Side chains at the interface of a minibinder and a DUF4143 domain-containing protein

The target, a DUF4143 domain-containing protein from Bacteroidota: MRQTDDLEDQTLIGSLFENLVIIDILKKNHHKYLLRDYWFWRDSHGHEVDLLTKRGGGFEIFEMKSTQTILPKLFKGLDYFSDITKGKVNARTLVYGGLDNQDRTNYQVRAWDAV

The starting binder, 78 residues long: NPPSVYPDEEYRREVERFLRRARTLIDALNLEVIEEIERTDDRLVQIVRDKDGRRYRATHRALPNGIVNPIIDELPPQ

The predicted pose of the binder on its target:
């Protein structure tokens, strides 16, 4: 089993997971006839947020990771975007590969099918 | 020509929504547009500046389903 093939497989799985979750969110909002704006966001320093939507006067922002293990680093992009927009973020959600939903002080954690 | 090759009112409205979404995000990032480099129906490139005077190239692309994909690249000091 070659190390390079394992890494490429893990990268492909992560990309497929993100796309599936994004498509599912878009379809759910379309079925509810919600006309929402959507963005992806990234900068040249490696900060990114996988999906943003605007709701009311602020943003809902999402990070998607296929991992089942939640580590503090997974919230880094959500925190950065919230900081640079001076708190114009109404909700920060991590969507992950596990099964449990959690409400944390500053974040929502959701299984991919609970978003 | 077939009429299907020319933009219609609905298409122009989609372009206007793209441009509005691009502006919305730049404003939320607290950036000022100082120059527009390129504008097409699905691509917008701007030079923007933050409150500290740092300049960035903001590249926006319209994606299917109305998603805007901005990439923000910091530029060297002038």

The site centres on a target strand running from D37 to D43, rich in aromatic residues, with F59, F81 and I84 nearby. The binder's fourth strand pairs with that strand, and its first helix lies across the target's W39 and F81. Every statement about binding here is inferred from predicted structures, and nothing is measured. Each mutant carries two swaps in the binder and is compared with the best design so far.

Following A28S and N69Q, the binder is predicted to bind more weakly. Its A28 rests against the target's F59, and its N69 against the target's F40. The mutant has no reliable placement on the target, so its contacts are unknown. A hydroxyl may suit the F59 ring less than a plain methyl does.

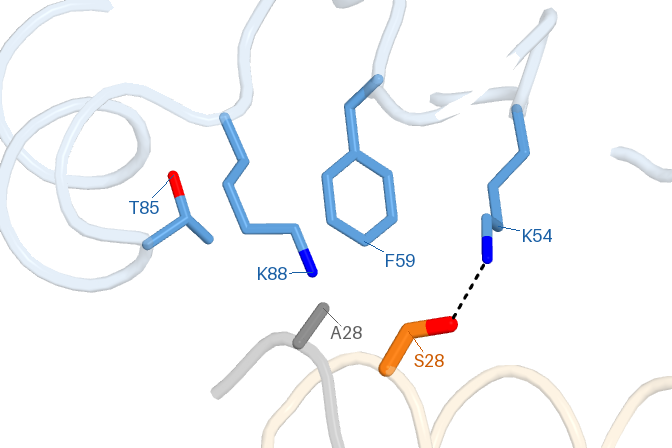
A28S is shown near the target's F59 and K54, with the old side chain gray, the new one orange and target residues blue. The close-ups each come from a single predicted structure, whose polar contacts are dashed; a bond that most other predictions lack is treated as absent in the text.

Provided A28E and G66N are present, the binder's hold is expected to loosen. Glutamate puts a charge where alanine meets the target's F59, and asparagine adds bulk where glycine only grazes the target's Y38. Either could be costly, but the complex is too uncertain to tell.

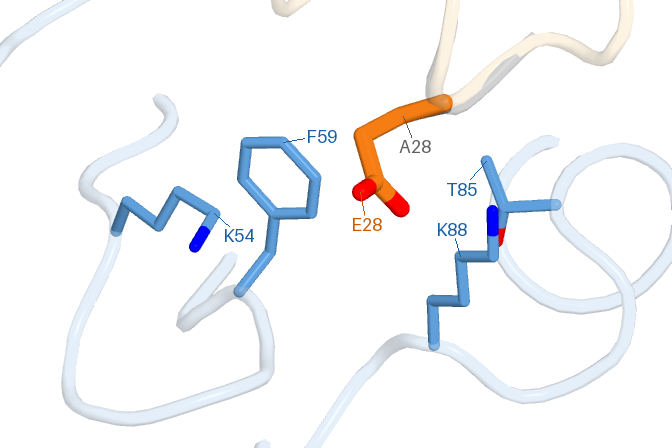
A28E, laid onto the earlier design's pose, is shown with the target's F59 and K88.

Next to the best design so far, the mutant with R21H and I71S is predicted to bind worse. The binder's R21 forms a salt bridge with the target's D37 and lies along W39, while the binder's I71 leans on the target's R42. Histidine is shorter and mostly neutral, and serine offers little nonpolar surface. No dependable pose shows which matters.

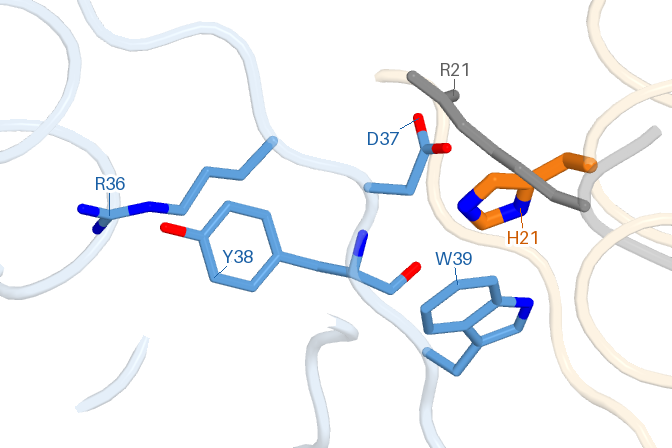
R21H is shown beside the target's D37 and W39.

The pairing of R21Y with L29N is likely a setback for predicted binding. Tyrosine cannot form a salt bridge with the target's D37, and asparagine puts a polar amide where leucine touches the target's F81 and I84. The mutant's position is unresolved, so both explanations are inferences.

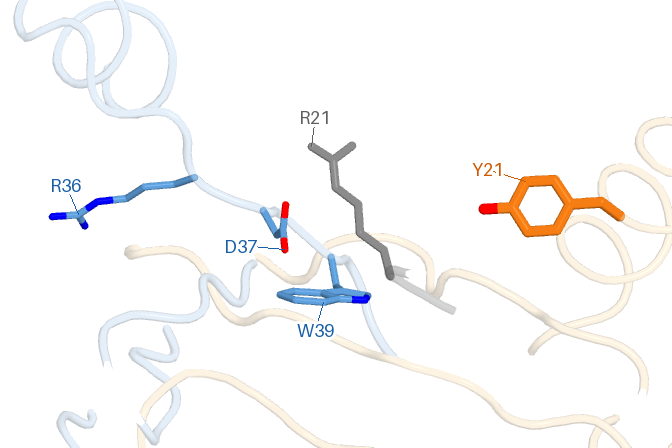
R21Y, superimposed on the earlier design's pose, appears with the target's R36, D37 and W39.

The mutant with R13W and D73A is expected to leave the binder less able to bind. Its R13 has no lasting contact with the target, and its D73 touches the target's S44. These sparse contacts do not explain the result, and the new pose is uncertain.

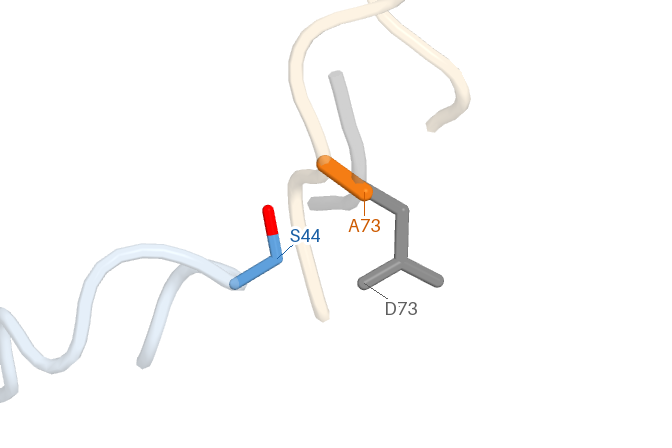
D73A is shown next to the target's S44.

Once N65D and I67Q are introduced, the binder is predicted to bind more loosely. Its N65 meets the target's L26, and its I67 nestles against the target's Y38, W39 and F40. No trustworthy pose emerges, but added charge and polarity plausibly suit this greasy surface poorly.

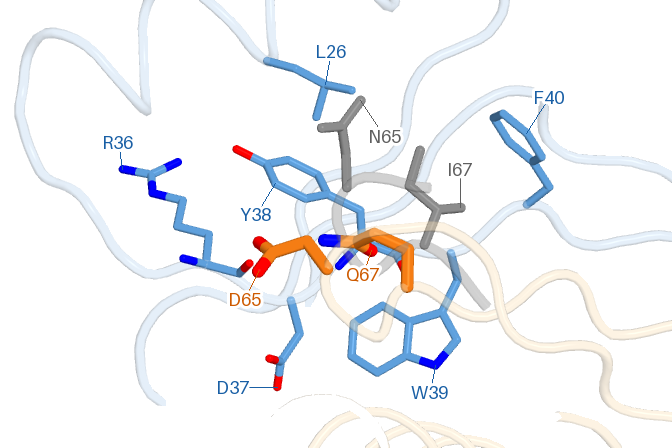
I67Q and N65D, laid onto the earlier design's pose, are shown with the target's L26, Y38 and F40.

Following L25A and L29N, modelled binding is weaker. Together the two binder leucines cover the target's W39, F81 and I84. Shrinking one and making the other polar probably strips the helix of much of its hydrophobic grip, though the mutant cannot be placed with confidence.

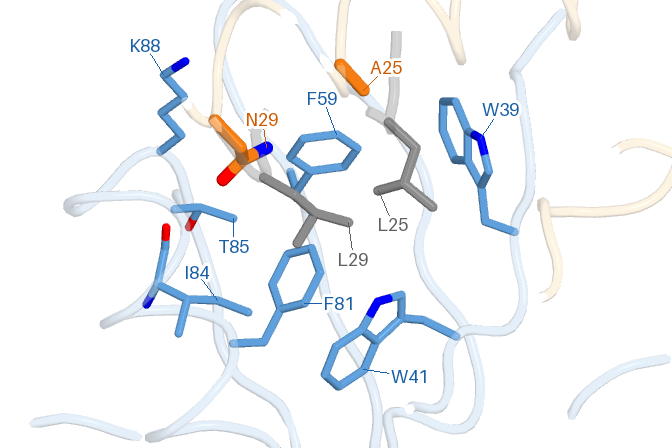
L25A and L29N, overlaid on the earlier design's pose, appear with the target's W39, F81 and I84.

With D27Y and G66P present, the binder's hold is predicted to loosen. Its D27 only brushes the target's K88, as its G66 does the target's Y38. Such faint contacts explain little, and the new arrangement is unclear. Proline might distort the backbone where the binder's fourth strand begins.

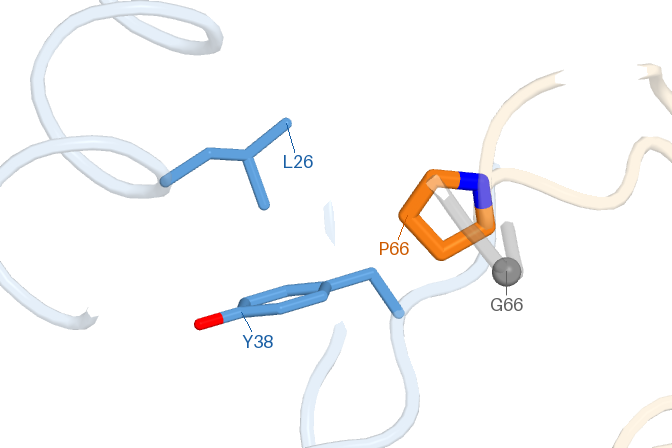
G66P is shown near the target's L26 and Y38.

Next to the best design so far, the mutant with N30T and I67K is computed to bind worse. The binder's N30 hydrogen-bonds to the backbone of the target's I84, which threonine may not reach. Lysine brings a charge to the aromatic patch that the binder's I67 covers. Without a credible pose, neither idea can be checked.

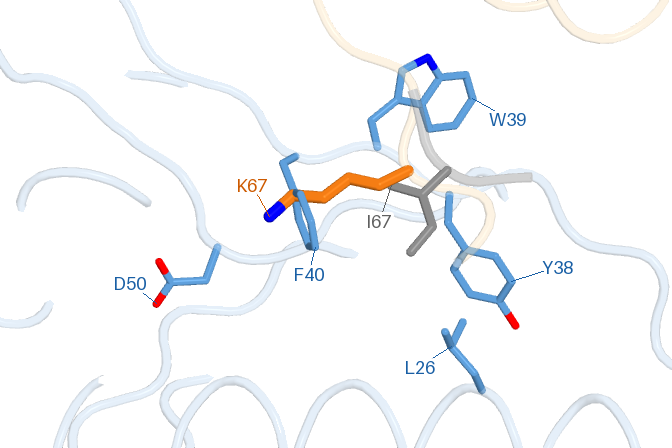
I67K, laid onto the earlier design's pose, is shown with the target's Y38, W39 and F40.

Combining L25R with I72M is likely a setback in predicted binding. Arginine brings a charge to the spot where leucine meets the target's W39 and F81. The binder's I72 pairs with the target's R42 and S44 through its backbone, and methionine favors a strand less than isoleucine does. The docking is again uncertain.

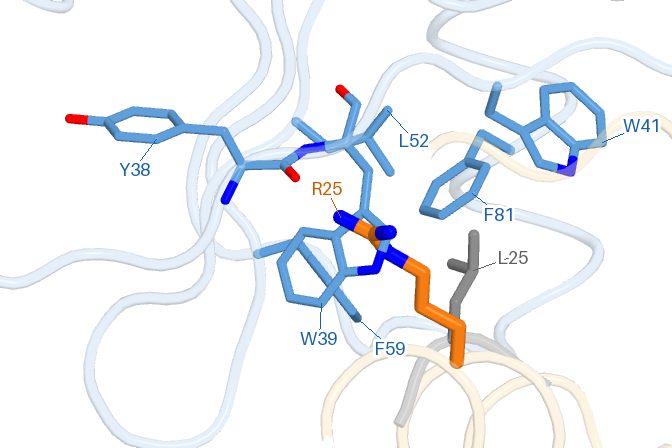
L25R, superimposed on the earlier design's pose, appears with the target's W39, W41 and F81.

The mutant with L25M and I72T is predicted to leave the binder far better able to bind. The binder's M25 keeps the contacts with the target's W39 and F81 and also reaches F59. Its T72 retains the backbone bonds to the target's R42 and S44 but no longer touches D43, and its P70 gains contact with the target's W39. Flexible, nonpolar methionine may fit among the rings, while threonine keeps isoleucine's strand-friendly branching in a more polar form. The credit cannot be divided, and both swaps carry forward in the new best design so far.

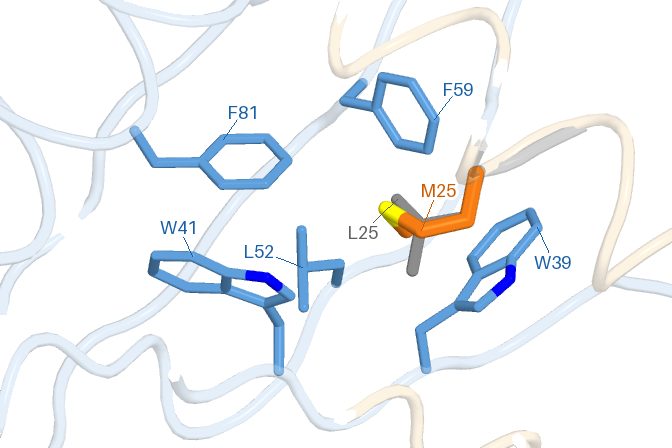
L25M is shown among the target's W39, F59 and F81.

Once R21Y and D27E are introduced, the binder is expected to bind far more loosely. Tyrosine again removes the charge that pairs with the target's D37. The binder's D27 now has a backbone hydrogen bond with the target's K88, which a conservative swap need not break. Suspicion falls on the bulky ring, but the pose is unreliable and R21Y is not tested alone.

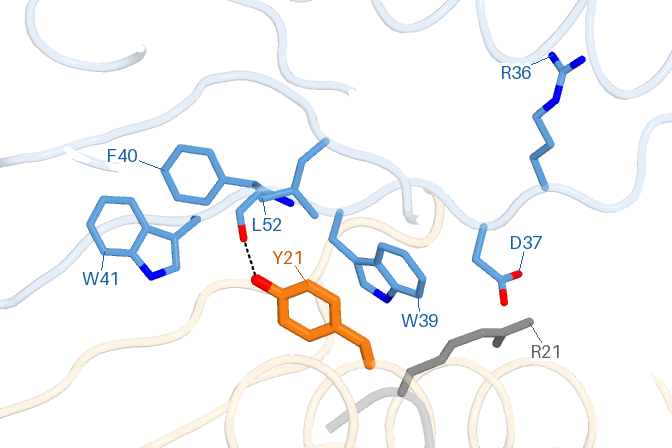
R21Y is shown with the target's D37, W39 and W41.

Following R61K and P70T, the binder is predicted to bind far more strongly. Neither arginine nor lysine at binder position 61 has a steady target contact. The binder's T70 keeps proline's contact with the target's W41 and its backbone bond to R42, gives up the W39 contact, and adds a backbone bond to F40. Proline lacks an amide hydrogen, so threonine probably completes the strand pairing, although R61K may contribute. Meanwhile the binder's T24 loses touch with the target's K54, and its M25 with the target's F59. Both swaps join the best design so far.

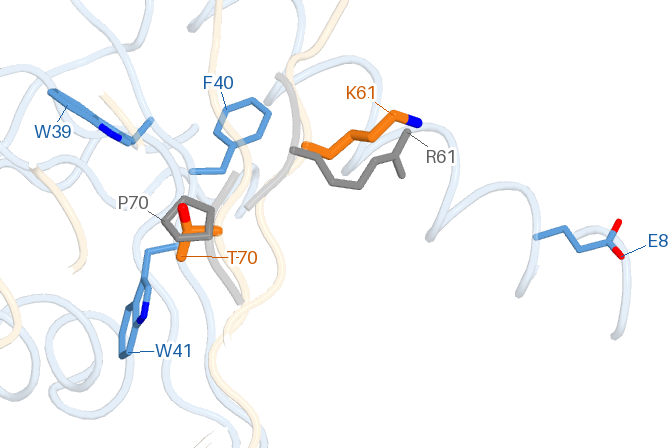
P70T and R61K are shown with the target's E8, F40 and W41.

Provided R21N and V68A are present, the binder's predicted hold stays about the same. Its N21 trades the salt bridge to the target's D37 for a hydrogen bond and keeps its W39 contacts. The binder's R17 picks up a salt bridge to that same D37, perhaps compensating. Its A68 loses contact with the target's W39 but preserves the backbone bonds to Y38 and F40, while its M25 gains the target's W41. Neither swap is kept.

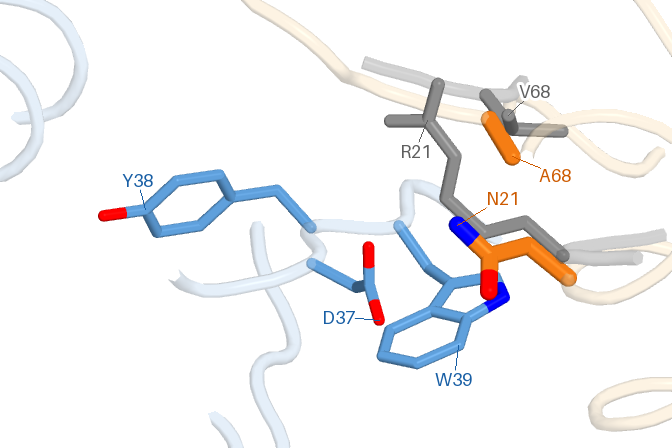
R21N and V68A are shown along the target's D37, Y38 and W39.

Next to the best design so far, the mutant with D27S and I67V is modelled to bind about equally well. The binder's V67 still meets the target's Y38, W39 and F40, suggesting that a smaller branched hydrophobe suffices. Its S27 loses the bond to the target's K88, and its L63 leaves the target's F40. The salt bridge to the target's D37 passes from the binder's R21 to its R17. These swaps are also left behind.

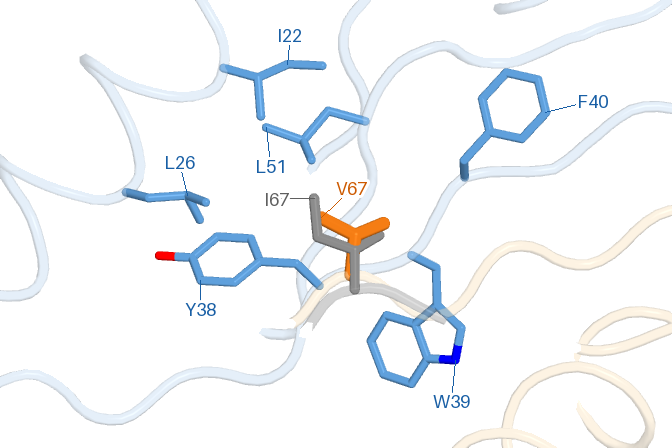
I67V is shown against the target's Y38, W39 and F40.

The pairing of M25W with L63A is likely a large setback for predicted binding. Tryptophan may be too bulky for methionine's place by the target's W39 and F81, and alanine may fall short of the target's F40, which leucine touches. With no convincing pose, the blame stays shared.

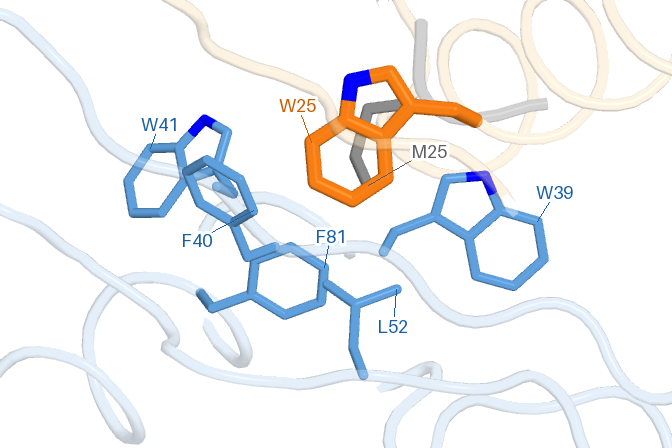
M25W is shown among the target's W39, W41 and F81.

The best design overall carries L25M, R61K, P70T and I72T. It is predicted to bind far better than the start, with a confidently modelled interface.

Its sequence is: NPPSVYPDEEYRREVERFLRRARTMIDALNLEVIEEIERTDDRLVQIVRDKDGRRYRATHKALPNGIVNTITDELPPQ

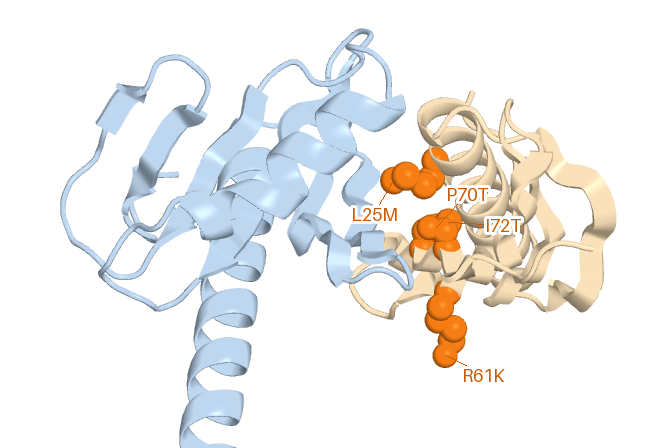
The whole final complex is shown with the target pale blue, the binder pale orange and the side chains that differ from the start as orange spheres.

The predictions favor a binder whose strand pairs with the target's Y38, F40, R42 and S44 through the backbone at positions 68, 70 and 72. Threonine suits binder positions 70 and 72, and in the final design T72 also hydrogen-bonds to the target's W41. The target's aromatic surface favors moderate nonpolar side chains on the binder: methionine at 25, alanine at 28, leucine at 29, and isoleucine or valine at 67. Around the edge, the target's D37 is served by arginine at binder position 21, or by asparagine with R17 assisting, and the binder's N30 bonds to the backbone of the target's I84.

The predictions argue against proline within the pairing strand, rings at binder position 21, polar or charged residues at 28, 29 and 67, and a tiny, charged or very bulky residue at 25. Because the swaps come in pairs, each of these preferences remains an inference.